Biochemist: The target is an ABC-type transport auxiliary lipoprotein component domain-containing protein from Jannaschia, possibly just one domain of it.

Target sequence: MTLTFSRLLLPLALTLSACGQTQYFAPPPVTTDLRVNVRAATVQVNEVSIPEYAVNQEIPIQQADGSLTTDTDRLWADLPDRAMQAALARHLNTITDARVAAEPWPLSGFPEVELSIFVEDMIVRANGTLSLTGTYAIKSETGRDRIQTFDLAAPVVDLASYPAILAAHEAAWLQLAEAVARDL

Starting minibinder, 67 residues: SAREQALRDFLEEVRIITRNFLEMVEYAVRAGYKGEELRAALQEAQSKFEREFRNALRYFIFRLANN

Here is the predicted structure of the unmutated complex.
């Protein structure tokens, strides 16, 4: 009778230790030496459209069988669409000679150019890359409207490291900003 | 506090959104847009206001939930 009682208590103790701490991760700052003189004087970065599987605070990671899994204790520190929008605006301000701001437009008058980003995939792949695919659109008051596809990737140096996962996102976002800058 | 900062940021964002909307409406009328062009311009201004406000509110709710 006493041994049966001791076995019952052990499973209960294990369930009480299941509570974990939530950790929040932000992309680290990255820089580029790229500088581009562009025709546009002002650029608004519109809301970034991200698929539902990637737009929330959970970070989807592709498994070997192709499924996407998340860890509810390892989250984006900010909403990923807001983080991407802010990063693109920051990178374009550094790379170009235009004044770039995220929507809503904070300066007087209207922006000369509106940049819209439509992400199709933003996935940490099982092969150790962050895949970033989609379309960007440049709507210009003074030039031609343009639509371009992008198919970008950045290495995740350690798939077990969330800091490395977030760094790969920022690196891919910088690649996108560089591509857009050459097309402004 | 973080909650007070979130409120101030939200109120400022809404002020900007509203000012930009009114500027778009005023421009369309003063530039002499008529008929379908006027209707399309006002519908675009309305759609932009609705999207921007929805995003501002979503972010404000997020900031409150995390603070």
């Amino acid at each position: 009778m006493t041994l049966t009682f001791s076995r019952l208590l052990l499973p209960l103790a294990l369930t009480l230790s299941a509570c974990g701490q939530t950790q929040y991760f932000a992309p680290p700052p990255v820089t580029t030496d790229l500088r581009v003189n562009v025709r546009a004087a002002t650029v608004q970065v519109n809301e970034v459209s991200i698929p539902e599987y990637a737009v929330n605070q959970e970070i989807p990671i592709q498994q070997a069988d192709g499924s996407l899994t998340t860890d509810t204790d390892r989250l984006w520190a900010d909403l990923p669409d807001r983080a991407m929008q802010a990063a693109l605006a920051r990178h374009l301000n550094t790379i170009t000679d235009a004044r770039v701001a995220a929507e809503p437009w904070p300066l007087s008058g209207f922006p000369e150019v509106e940049l819209s980003i439509f992400v199709e995939d933003m996935i940490v792949r099982a092969n150790g890359t962050l895949s970033l695919t989609g379309t960007y659109a440049i709507k210009s008051e003074t030039g031609r409207d343009r639509i371009q596809t992008f198919d970008l990737a950045a290495p995740v140096v350690d798939l077990a490291s969330y800091p490395a996962i977030l760094a790969a996102h920022e690196a891919a976002w910088l690649q996108l900003a560089e591509a857009v800058a050459r097309d402004l | 506090s973080a909650r007070e900062q979130a409120l101030r940021d939200f109120l400022e964002e809404v002020r900007i959104i509203t000012r930009n909307f009114l500027e778009m409406v005023e421009y369309a009328v003063r530039a002499g847009y008529k008929g379908e062009e006027l209707r399309a311009a006002l519908q675009e201004a309305q759609s932009k206001f609705e999207r921007e406000f929805r995003n501002a509110l979503r972010y404000f709710i997020f900031r409150l939930a995390n603070n």

Where does the binder sit?

Structural biologist: Its two helices lie against a site made largely of loops. Helix 1 runs along the target's P104 to F110 stretch, while helix 2 reaches from the target's K139 past E103 to the region around D78 and R82. Every structure and change in binding here is a computational prediction rather than an experimental observation.

Biochemist: The first variant is T18I, in helix 1. What happens?

Structural biologist: The modelled interaction gets stronger. Neither threonine nor isoleucine makes steady contact with the target, so the interface doesn't explain it. Isoleucine suits a helix better than threonine, which could help indirectly. T18I enters the working design, the best so far, on which each new variant is built and judged.

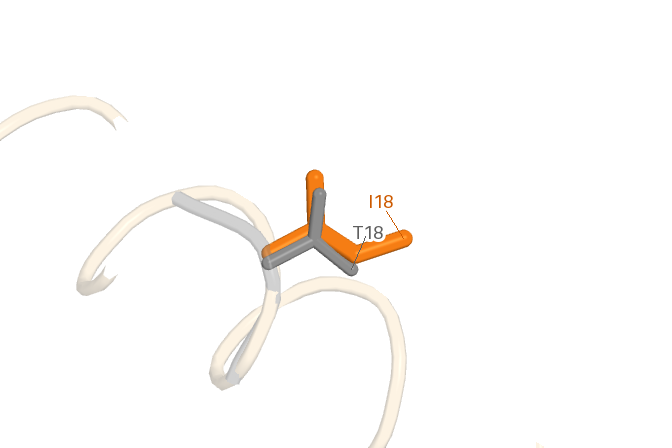
T18I, with the old side chain gray and the new one orange; target residues, blue in these close-ups, are too distant to appear. Each close-up shows one of several predicted models, with close polar atoms joined by dashes; the text follows the consensus of the predictions, so the two can differ.

Biochemist: What about A56Q, in helix 2?

Structural biologist: That is expected to hurt badly. The alanine only grazes the target's R82, and with glutamine the binder has no reliable predicted placement. I would infer that there is too little room for a longer side chain. We keep alanine.

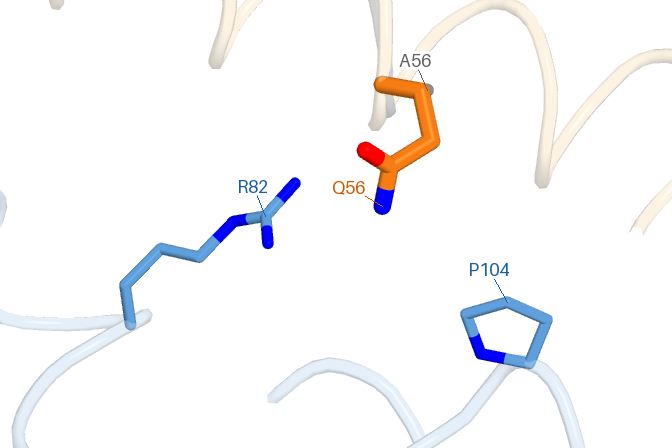
A56Q laid onto the earlier design's pose, with target R82 and P104.

Biochemist: And R58M, further along that helix?

Structural biologist: It is predicted to be strongly deleterious. The binder's R58 forms a salt bridge with the target's D81, and with methionine the complex cannot be modelled with confidence. Methionine is long and flexible but uncharged, so it probably leaves that carboxylate without a partner. Arginine stays.

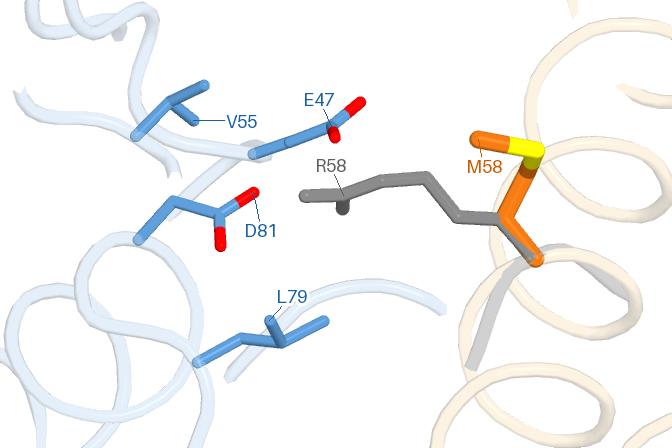
R58M overlaid on the earlier pose, with target E47, V55, L79 and D81.

Biochemist: How does K48Y fare?

Structural biologist: The modelled interaction gets much weaker. K48, on binder helix 2, pairs with E114 on a target strand, whereas the tyrosine variant finds no dependable pose. The swap removes a positive charge and adds a bulky ring, and either could matter. It is dropped.

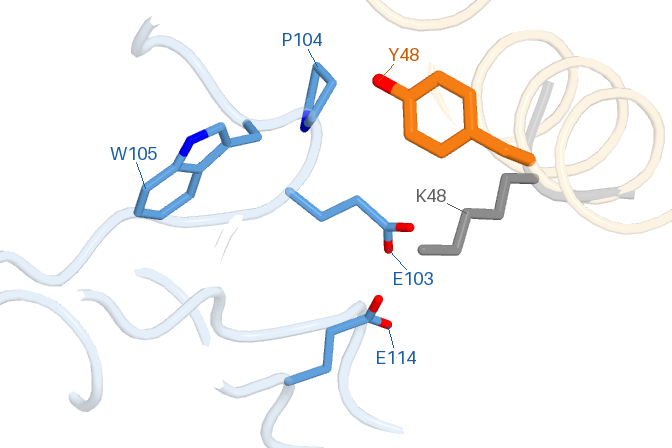
K48Y placed on the earlier pose, with target E103, P104, W105 and E114.

Biochemist: What does R51I do, one turn along?

Structural biologist: It is expected to hurt a great deal. The binder's R51 makes a salt bridge to E103 in the target's loop. A short, branched hydrocarbon cannot replace that, which may be why the binder's placement becomes uncertain. We retain R51.

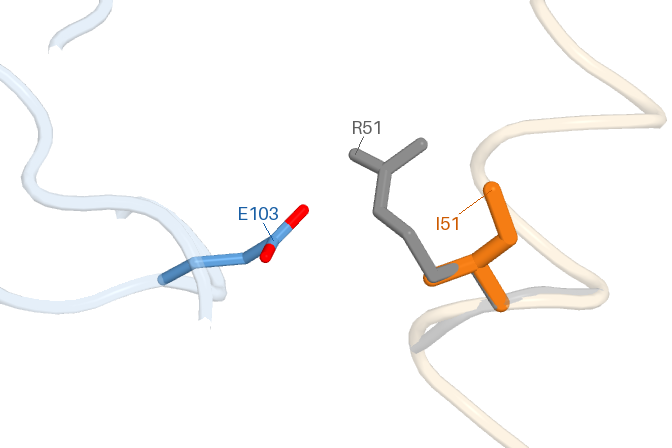
R51I superimposed on the earlier pose, with target E103.

Biochemist: Suppose the neighbouring charges trade places, as R51E/E52R?

Structural biologist: The pair is predicted to be highly deleterious. In the working design, R51 bridges to the target's E103, while E52 rests against E103 and P104, putting two negative charges close together. The exchange preserves net charge but gives no trustworthy pose. I can't divide the blame, though R51I suggests that losing R51 could be enough. Neither swap is kept.

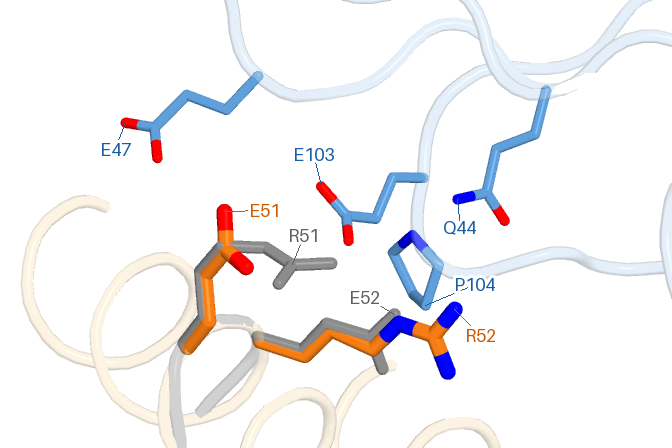
R51E/E52R laid onto the earlier pose, with target Q44, E47, E103 and P104.

Biochemist: What about E52Q on its own?

Structural biologist: This is predicted to be beneficial. Glutamine still lies against the target's E103 and P104, and now hydrogen-bonds to E103. The likely explanation is that an amide of nearly the same shape removes the repulsion between carboxylates and supplies a donor. E52Q joins T18I in the working design.

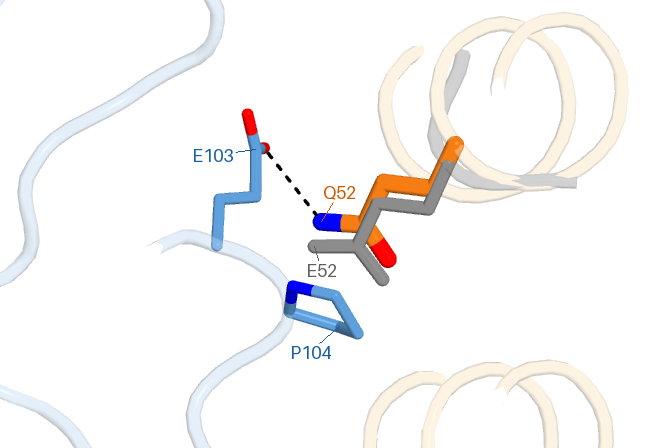
E52Q beside target E103 and P104.

Biochemist: And changing that glutamine again, with Q52M?

Structural biologist: The modelled interaction is essentially unchanged. Methionine keeps the packing against the target's E103 and P104 but loses the hydrogen bond, while the binder's E23 picks up contact with the target's F110. Since both uncharged residues serve, removing the negative charge probably matters more than making the bond. Glutamine remains.

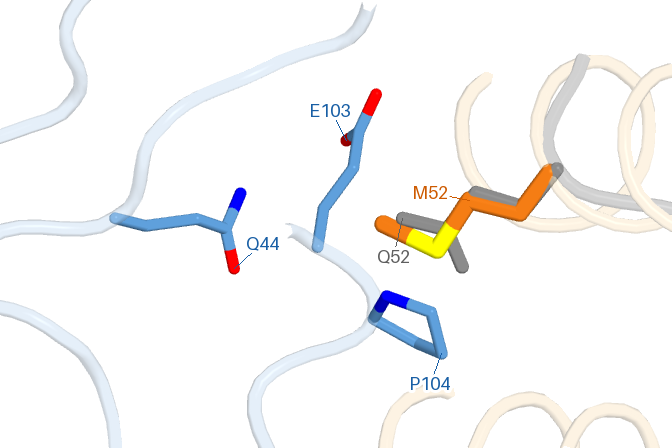
Q52M with target Q44, E103 and P104.

Biochemist: Back at position 48, what comes of K48N?

Structural biologist: It is expected to hurt. The lysine's salt bridge to the target's E114 disappears, and the shorter, neutral asparagine holds no steady contact. Both replacements suggest that the charge is useful, and tyrosine's larger penalty may reflect its bulk. We stay with lysine.

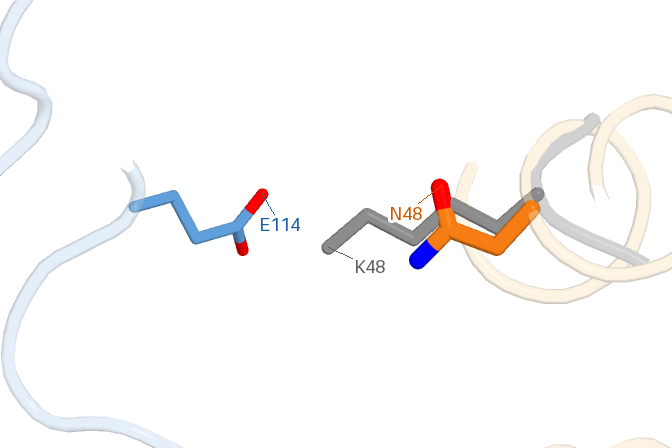
K48N with target E114.

Biochemist: How about Y59W, in helix 2?

Structural biologist: The modelled interaction gets weaker. The tyrosine packs against the target's D78 and R82 and hydrogen-bonds to D78. Tryptophan keeps that packing and also reaches L79, but the bond is gone, as is one from the backbone of the binder's N55 to R82. Extra surface apparently cannot make up for those polar contacts, so Y59 stays.

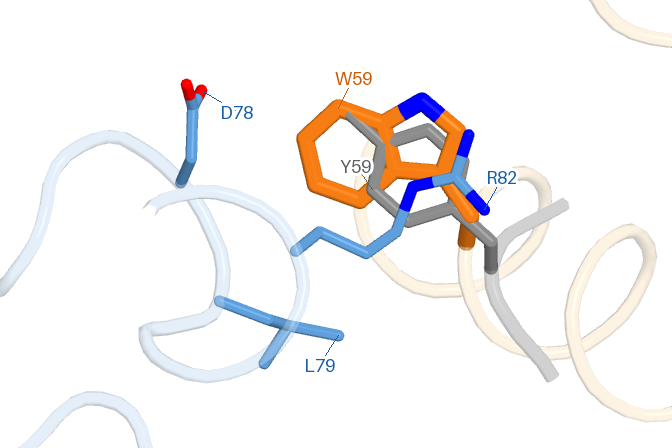
Y59W among target D78, L79 and R82.

Biochemist: What happens in helix 1 with R19A?

Structural biologist: That is predicted to be neutral. The arginine donates a hydrogen bond to the backbone of the target's W105, while alanine has no lasting contact. The binder's E23 meanwhile settles against the target's G109 and F110. Either that compensates or the bond contributes little. With no clear gain, R19 is retained.

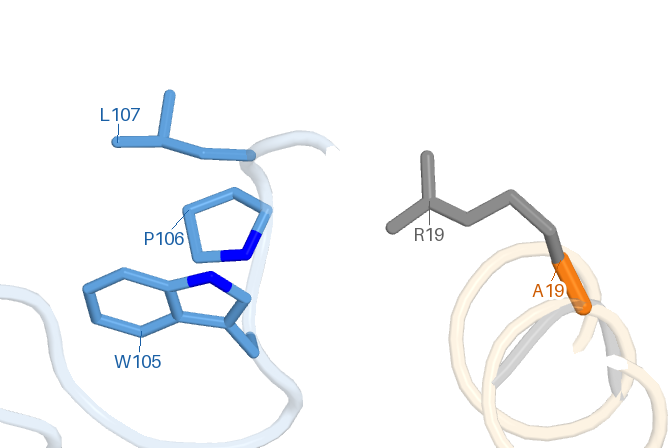
R19A near target W105, P106 and L107.

Biochemist: And N20F/N55S, with a swap in each helix?

Structural biologist: Together they are expected to help. The binder's N20 hydrogen-bonds to the backbone of the target's W105, whereas phenylalanine packs against W105, F110 and P111, aromatic and proline rings that suit a nonpolar partner. The binder's E23 also comes to lie against F110.

On helix 2, N55 touches and hydrogen-bonds to the target's E47, and its backbone bonds to the target's R82. Serine gives up E47, keeps the backbone bond and adds another hydrogen bond to R82. Either swap could supply the gain, as neither appears alone. Both enter the working design.

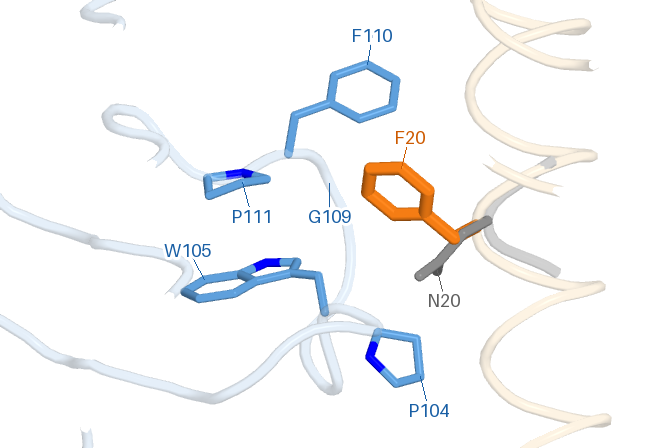
N20F with target P104, W105, G109, F110 and P111.

Biochemist: What about I17L, in helix 1?

Structural biologist: It is predicted to be deleterious. Both side chains pack against the target's P104, so the contacts offer no clear explanation. Leucine branches further from the backbone and might fit the proline, or the binder's own core, less well. Isoleucine stays.

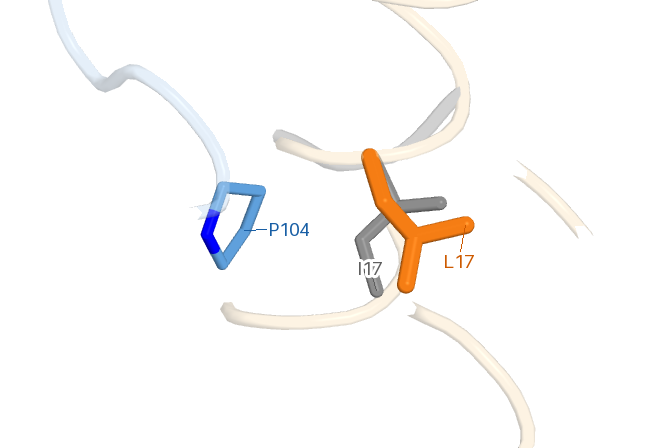
I17L against target P104.

Biochemist: How does S47T/N66Q do, in helix 2?

Structural biologist: The modelled interaction stays about the same. The binder's position 47 has no steady target contact with either residue. Near the binder's C terminus, N66 only brushes the target's Y24 and Q57, while the longer glutamine hydrogen-bonds to the backbone of the target's A77. A bond so near a chain end may be worth little, though the swaps could also offset each other. Neither is carried forward.

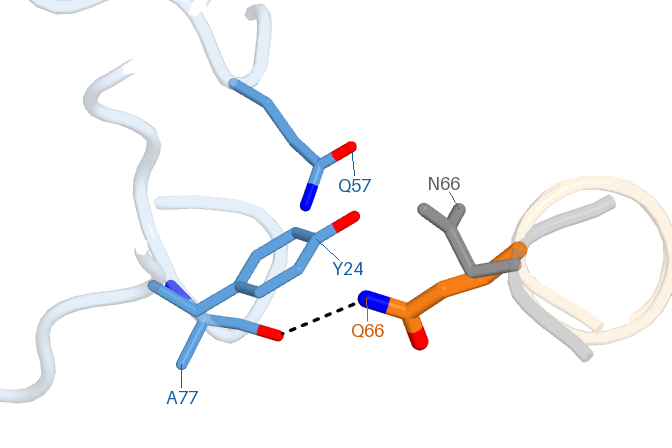
N66Q with target Y24, Q57 and A77.

Biochemist: And R58N?

Structural biologist: It is expected to hurt severely. The salt bridge to the target's D81 is lost, asparagine finds no steady partner, and the binder's Q52 loses its packing against the target's P104. Methionine offers length and asparagine polarity, yet both fare far worse in the predictions, which points to a need for positive charge with enough reach. R58 stays.

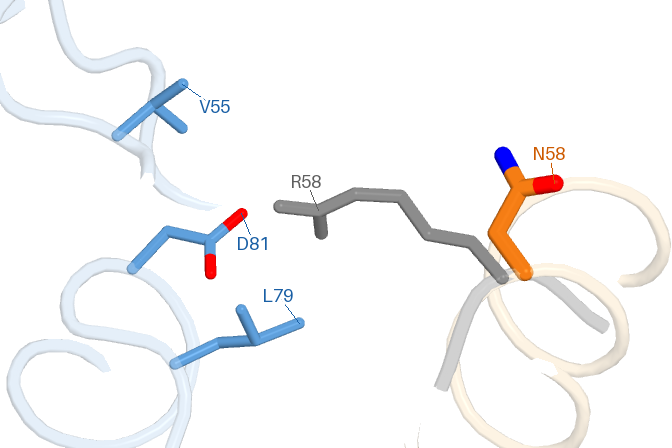
R58N with target V55, L79 and D81.

Biochemist: Which design comes out best overall?

Structural biologist: The one carrying T18I/N20F/E52Q/N55S. Its modelled interaction is much stronger than the starting design's, and its interface is predicted with confidence.

Final sequence: SAREQALRDFLEEVRIIIRFFLEMVEYAVRAGYKGEELRAALQEAQSKFERQFRSALRYFIFRLANN

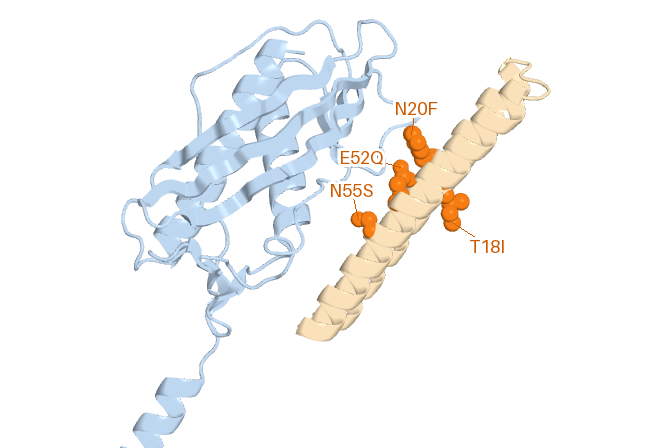
The whole final complex, with the target pale blue, the binder pale orange and the side chains that differ from the start as orange spheres.

Biochemist: So what does this target want from a binder?

Structural biologist: The predictions favor long, positively charged side chains on helix 2: R58 for the target's D81, R51 for E103 and K48 for E114. Beside them, binder position 52 does better uncharged, as glutamine or methionine, and 56 does better small. Tyrosine is preferred to tryptophan at 59, where it can hydrogen-bond to the target's D78.

On helix 1, they favor nonpolar packing along the target's loop, with I17 against P104 and F20 against W105, F110 and P111. The support for F20 is shared with the binder's S55, which bonds to the target's R82. Isoleucine is also favored at binder position 18, away from the target, while R19 appears dispensable.

Other binder contacts are modelled but never varied: E13 and E44 pair with the target's R82 and K139, I16 meets P104, E23, M24 and Y27 lie against F110, and F62 packs against Q57, D78 and L79.

The things to avoid, by these predictions, are removing the positive charges at binder positions 48, 51 and 58, placing an acid beside the target's E103, crowding position 56, and assuming that a similar hydrophobic residue will serve at 17.